Designing a minibinder against a Planctomycetota nucleotidyltransferase

The target is a nucleotidyltransferase from Planctomycetota, or possibly one domain of it. The binding site is a largely helical surface with an adjoining loop.

Target sequence: MLELASFGKVIGLLKESMDWYRDESAVAPREILRDSVIQRFEYTYELAWKMMKRWLEINIGASYVDGISRKELFRMAAEQRLIDDPVKWFEYHEARNQTSHIYDESVAQDVFNVVGSFLDDVKKFFKTLEKHND

Starting binder, 86 residues: QEEFWFDVNNENLLKFLQSLIEFWQAVAEEAEDEEFADLFNKLEEVFAEIKAAAKEGNQEEAQYYLREFYQYYRELYQIYREFLEQ

Here is the predicted structure of the unmutated complex.
Amino acid sequence: MLELASFGKVIGLLKESMDWYRDESAVAPREILRDSVIQRFEYTYELAWKMMKRWLEINIGASYVDGISRKELFRMAAEQRLIDDPVKWFEYHEARNQTSHIYDESVAQDVFNVVGSFLDDVKKFFKTLEKHND
Amino acid sequence: QEEFWFDVNNENLLKFLQSLIEFWQAVAEEAEDEEFADLFNKLEEVFAEIKAAAKEGNQEEAQYYLREFYQYYRELYQIYREFLEQ
Repeated sequence: MLELASFGKVIGLLKESMDWYRDESAVAPREILRDSVIQRFEYTYELAWKMMKRWLEINIGASYVDGISRKELFRMAAEQRLIDDPVKWFEYHEARNQTSHIYDESVAQDVFNVVGSFLDDVKKFFKTLEKHND
Repeated sequence: QEEFWFDVNNENLLKFLQSLIEFWQAVAEEAEDEEFADLFNKLEEVFAEIKAAAKEGNQEEAQYYLREFYQYYRELYQIYREFLEQ
């Protein structure tokens, strides 16, 4: 019921930004390439947990989802087999919060280290949503 | 020398800017916010000027609009972060 095509497109755009950043080509200043990755990570993460929440509201019931924390959301999503490991999604949530301090070089590197793992997990989540879209 | 001058023959830079446009278009469509949409429209207009300047081989004009593009891009990013608070 969620707009899977839009979600899939945004995941692809995040992957593109990582590819440009890793390629070390002089396509654009390194700061702009970095910012593109961070921005697309932020948006993709926000979209992912919102789609997770929407799926649970529709399939489990809005009363069970209303007012729960982000950690409770990820635990519930794991119980429903939407994701494999909620602890990794806790890490993605923390990385998302750290983007507010991205001007700190050590914070930026920590976030980039997480984005690769996030791409793998969000692609799995996307595939799981496709299977449930019957 | 130290700036990344816009080389009007640099198709990879245009592809990268197009990808930025596609991403921010997706964000703008979801946000449904007039201020964000107005700023995105300015970004699109400036990108169109970069493409036109590149097609004409006008290096100076392309560089001028590239600076404007980065300025609007930074403003858009700043507002975007505020909207994530909901």

Every structure and binding change here is a computer prediction, with nothing measured. Initially, binder helix 1 sets F16 against target W20, A28, I32, L33 and S36, and F23 against target L13, Q39, R40 and Y43. Binder helix 3 runs past target I32, Q39, E42, Y43 and E46. All swaps are in the binder, and each variant is built from the running best, beginning with this design.

1. Q: Do E22H and Q86D help, hurt or change little? A: The prediction is neutral. Histidine rests more fully on target L13 than glutamate did, position 86 stays out of contact, and binder R81 loses a hydrogen bond to target S100. Neither swap is kept.

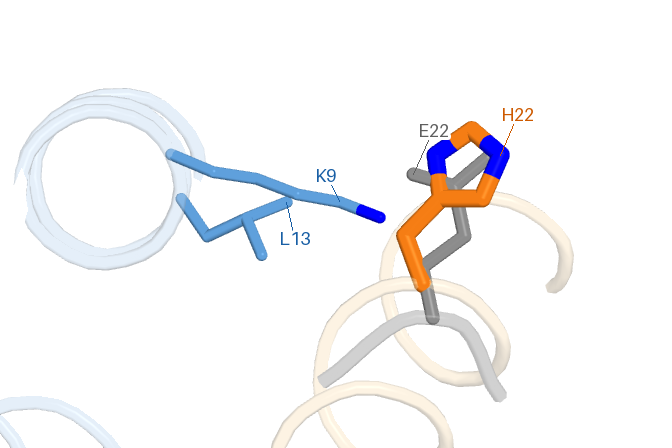
E22H beside target K9 and L13, with the old side chain gray, the new one orange and target residues blue. These views use one predicted model apiece and draw its polar contacts as dashes; the text follows the consensus of the predictions, so the two can differ.

2. Q: Could you check whether F4Y with A26I gives the target a stronger partner than the running best? A: Yes, a stronger one is predicted. In helix 1, alanine only grazed the target, whereas the larger isoleucine lies against target K9 and V10, plausibly burying more nonpolar surface. Y4 eases away from target P29 as binder F6 settles on target A28 and P29. Both swaps carry forward.

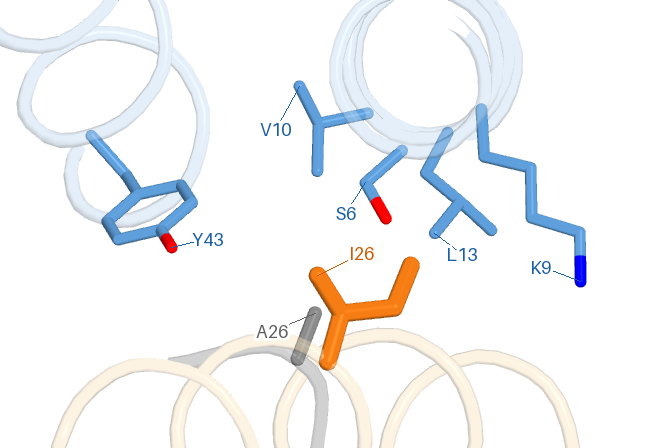
A26I near target K9, V10 and Y43.

3. Q: I need a binder at least as good as the running best. Does Y4L, S19D and Y80I clear that bar? A: No, it is predicted to fall short. Binder S19 hydrogen-bonded to target E16 and R40. Aspartate forms a salt bridge with R40 but puts negative charge beside E16, a likely cost. I80 also gives up tyrosine's hold on target Y43, while L4 remains marginal.

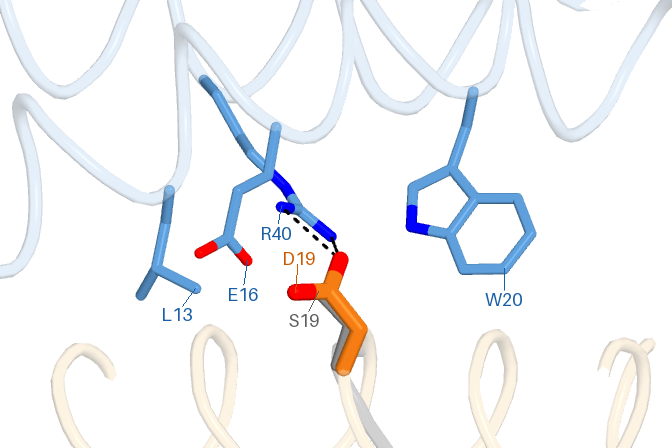
S19D among target E16, W20 and R40.

4. Q: Is the E75Q, E85L variant worse at binding than the running best? A: No, they are comparable in the model. Neither new side chain makes lasting contact, and the old glutamates offered only a brush between binder E85 and target S100.

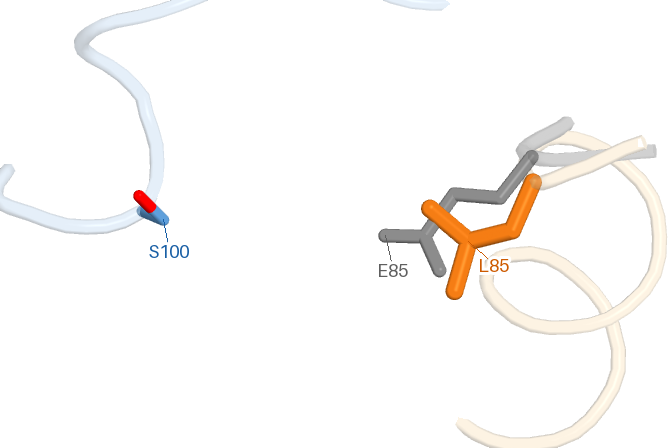
E85L near target S100.

5. Q: Is the K15E, Y80F, L84Y variant a tighter or looser binder? A: Neither; predicted affinity matches the running best. E15 leans more on target W20. F80 loses the hydroxyl that bonded to target Y43's backbone but keeps the ring contact, and Y84 lies against target Y43 and E46. These changes may offset one another.

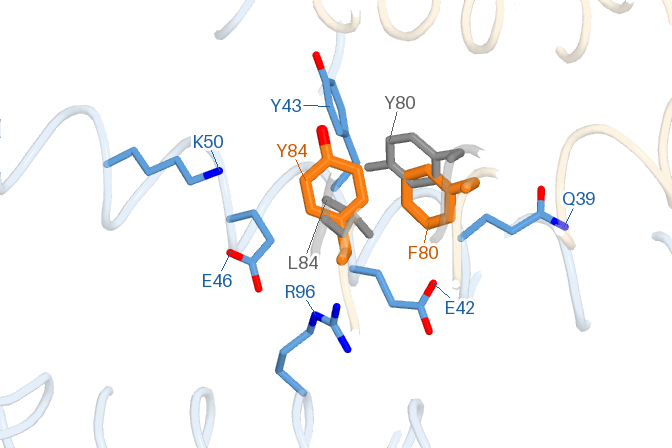
L84Y and Y80F near target E42, Y43, E46 and R96.

6. Q: What binding outcome is expected from W5Y, N12E and L13A? A: Likely improved. Binder N12 rested on target V27; glutamate keeps that contact and reaches target W20 with a hydrogen bond. A13 sits closer against target V27 than leucine did. Y5 makes no lasting contact, but neighbouring Y4 gains hydrogen bonds to the backbone of target A26 and V27. The small alanine may let the surfaces close up, though no swap is isolated. All three join the running best.

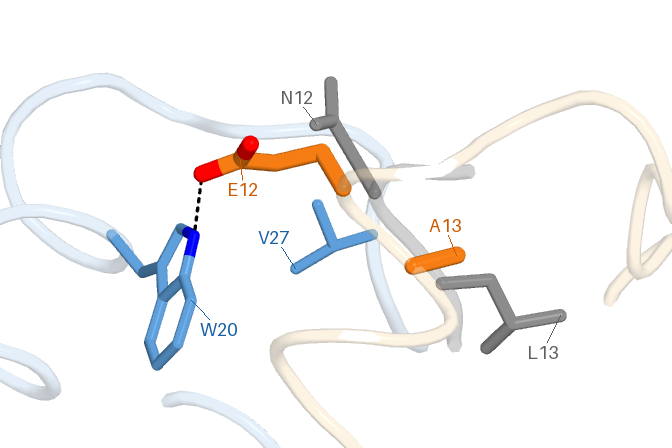
N12E and L13A beside target W20 and V27.

7. Q: How would you rate S19V, L20V, E22V and E85K? A: They are predicted to hurt. Valine at 19 still meets target W20 but has no hydroxyl for target E16 and R40, which may explain the loss. The other swaps change their contacts little, and a new salt bridge from binder K15 to target E16 does not rescue the variant.

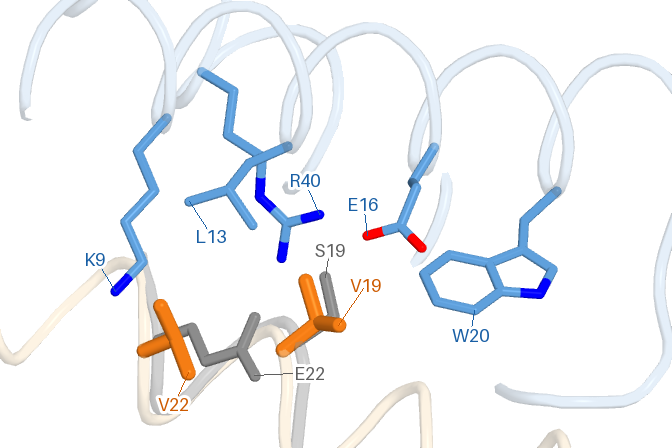
S19V and E22V near target L13, E16, W20 and R40.

8. Q: Would E22D with E30N make a stronger partner? A: No, an equivalent one by prediction. D22 keeps the contact with target L13. Position 30, late in helix 1, trades a hydrogen bond to target M1's backbone for one to target Y43, apparently an even exchange.

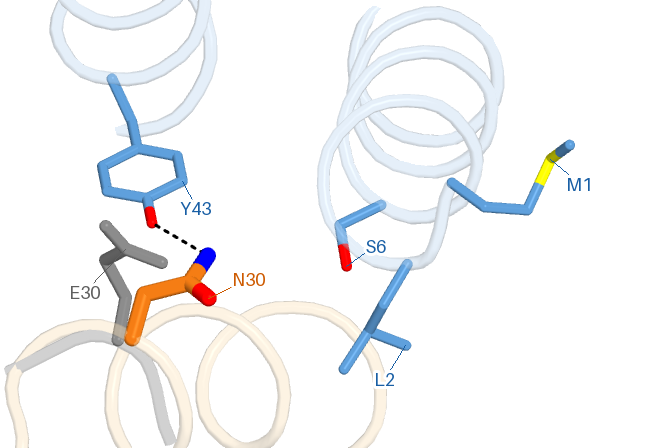
E30N near target M1 and Y43.

9. Q: Does Y80L with L84W at least equal the running best? A: Yes, it matches it in the model. L80 drops out of contact, and binder R81 loses its salt bridge to target E42. However, W84 covers target Y43 and E46, and binder Y77 hydrogen-bonds to target E42, perhaps compensating.

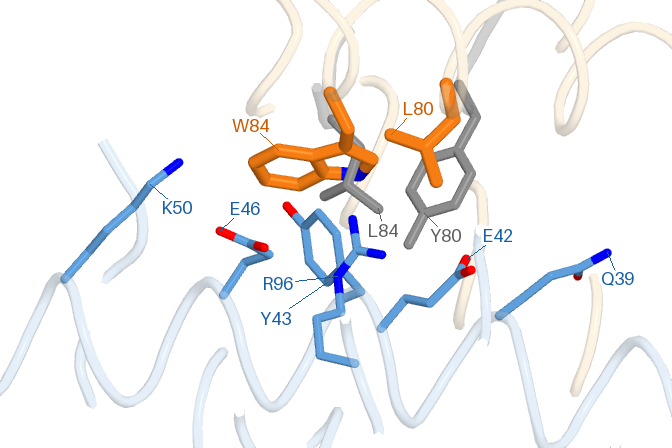
L84W and Y80L near target E42, Y43 and E46.

10. Q: Do E22K, E30R and L84Y make binding worse? A: No, predicted binding is comparable. K22 meets target L13 as glutamate did, suggesting that charge matters little there. R30 leaves target M1 for a salt bridge with target E3 and a hydrogen bond to target Y43, while Y84 makes only glancing contact. An added salt bridge need not improve a design.

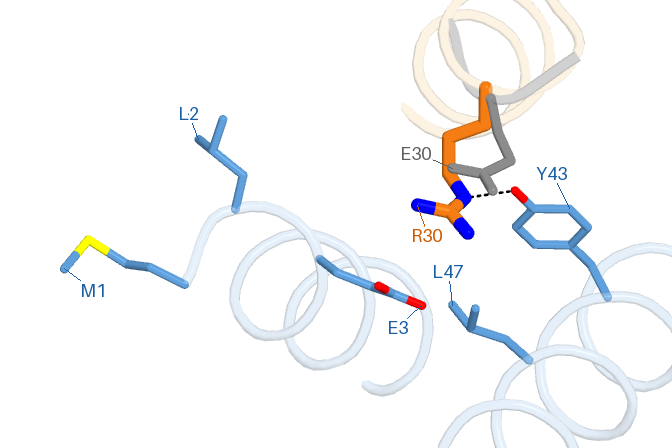
E30R near target M1, E3 and Y43.

11. Q: Do S19Q, L20Q, F23E and R81L tighten or loosen binding? A: The model has it far looser. Binder F23 spanned target L13, Q39, R40 and Y43; glutamate retains only R40, albeit with a salt bridge. L81 forfeits the salt bridge to target E42. Q19 preserves hydrogen bonds to target E16 and R40, and Q20 stays peripheral. Replacing a central ring with a charge is the likeliest cause, though the swaps are not separated.

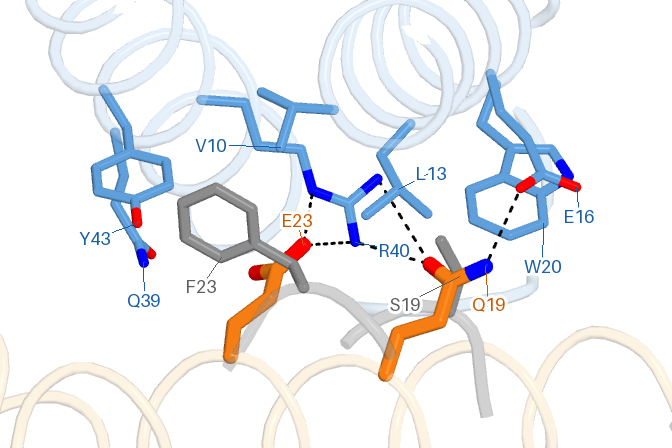
S19Q and F23E among target L13, E16, Q39, R40 and Y43.

12. Q: What should we expect from Y4F and L84Q? A: Likely comparable binding. F4 still lies along target A26 through P29 without tyrosine's hydrogen bonds, so those bonds seem dispensable. Q84 gives up leucine's contact with target E42 at no evident cost.

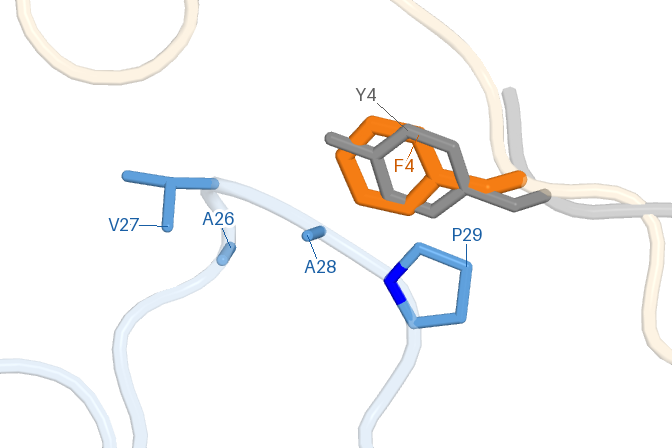
Y4F along target A26, V27, A28 and P29.

13. Q: Are Y70V, Y73W, L84F and E85L helpful, harmful or neutral? A: Helpful, the model predicts. In helix 3, tryptophan at 73 keeps tyrosine's contact with target I32 and hydrogen bond to target Q39, and its broader ring adds target D35 and S36. The smaller V70 withdraws from target P29 and I32, possibly making room. F84 leaves the interface, while L85, which found no partner in variant 4, now meets target E42, E46 and R96. All four swaps carry forward and share the credit.

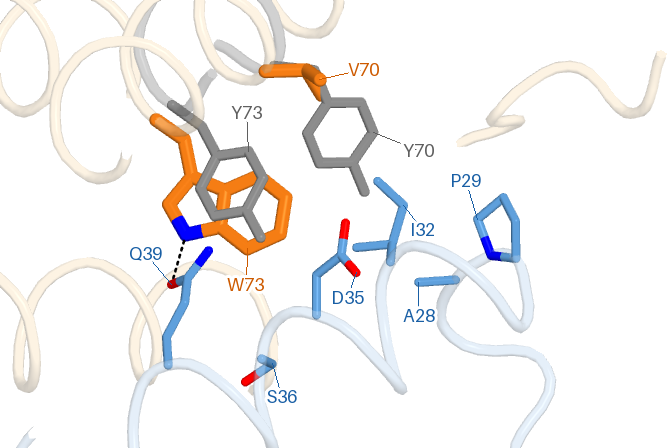
Y73W and Y70V near target P29, I32, D35, S36 and Q39.

14. Q: Do E2N, W24Y and W73I give the target a stronger partner? A: No, a weaker one is predicted. Isoleucine at 73 loses all of tryptophan's lasting contacts, probably because it lacks the reach and cannot hydrogen-bond. Y24 keeps a hydrogen bond to target Q39 but no longer lies against it, and N2 lets go of target P29.

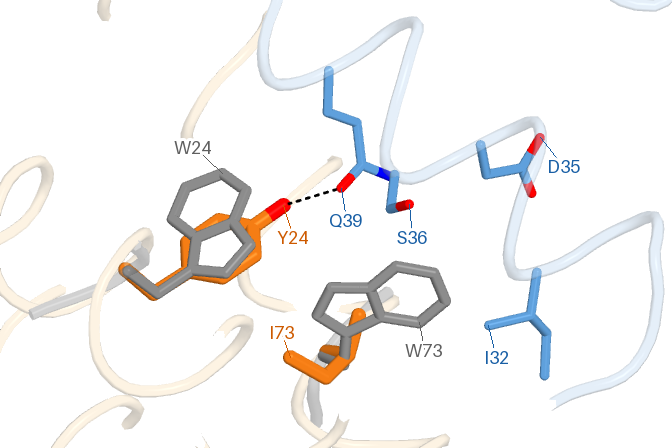
W73I and W24Y near target I32, D35, S36 and Q39.

15. Q: Is E30D with E75Q at least as good as the running best? A: Yes, it is predicted to match it. D30 turns fleeting contacts into a firmer one with target L2 and a hydrogen bond to target Y43, while Q75 stays out of contact. The contacts do not explain why this brings no gain.

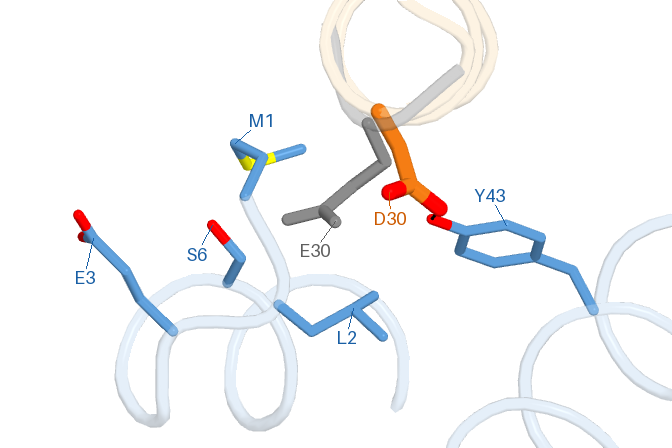
E30D near target L2 and Y43.

16. Q: Is the D7P, E30D, Y80F variant a worse binder? A: No, computed binding is comparable. P7 is outside the interface, D30 again bonds to target Y43, and F80 keeps a ring on that residue while adding target E42. Binder F23 slips off target V10 and L13, perhaps cancelling any benefit.

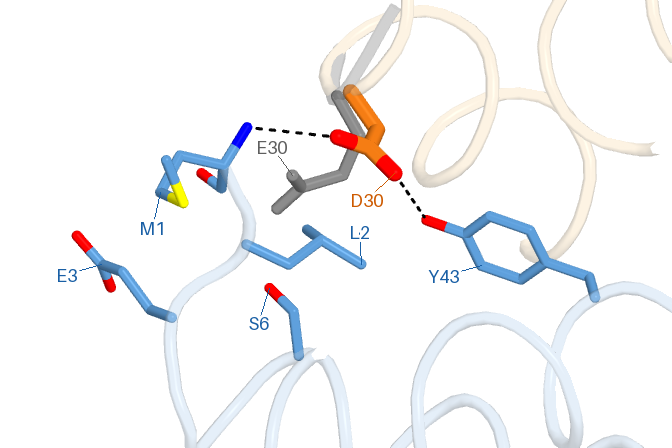
E30D beside target L2 and Y43.

17. Q: With F16L, L20A and W73Y, is binding tighter or looser? A: Far looser, by prediction. Leucine at 16 keeps target W20, A28 and L33 but loses target V27, I32 and S36. Y73 retains only its hydrogen bond to target Q39, and A20 remains marginal. Shrinking two large side chains that both covered target I32 and S36 probably leaves that patch underfilled.

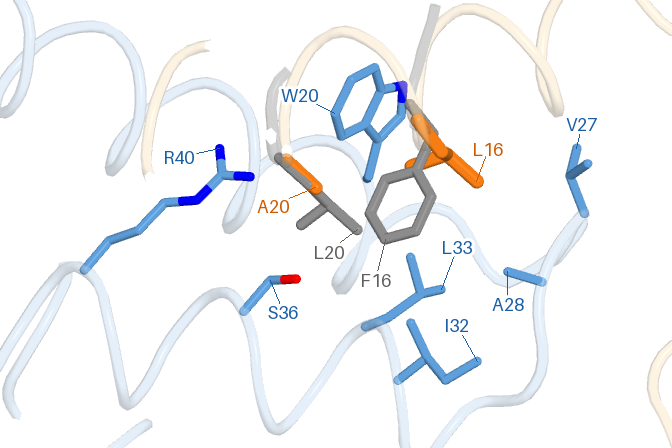
F16L and L20A near target W20, I32, L33, S36 and R40.

The overall best is variant 13, which combines F4Y, W5Y, N12E, L13A, A26I, Y70V, Y73W, L84F and E85L. It is predicted to bind far better than the start, with a confidently modelled interface.

Final binder: QEEYYFDVNNEEALKFLQSLIEFWQIVAEEAEDEEFADLFNKLEEVFAEIKAAAKEGNQEEAQYYLREFVQYWRELYQIYREFFLQ

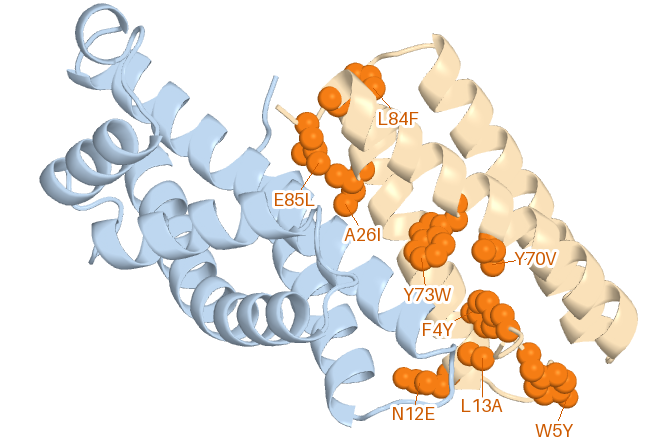
The final complex, with the target pale blue, the binder pale orange and side chains that differ from the start as orange spheres.

What does this target want? The predictions favor large aromatic side chains at the centre, although all the evidence comes from combined swaps. Binder F16 fills the patch around target W20, I32 and L33, F23 spans target L13 to Y43, and W73 covers target I32, D35, S36 and Q39. Between target E16 and R40, they favor a small, neutral hydrogen-bonding residue, binder S19.

Around this core, the favored design sets binder I26 against target K9 and V10, E12 and A13 by target W20 and V27, W24 against target Q39, and L85 by target E42, E46 and R96. Binder positions 22, 30, 75 and 84 tolerate varied side chains, and 80 accepts phenylalanine, or leucine alongside W84. The predictions argue against shrinking the rings at 16 and 73, putting charge at 19 or 23, or removing the hydrogen bonds at 19.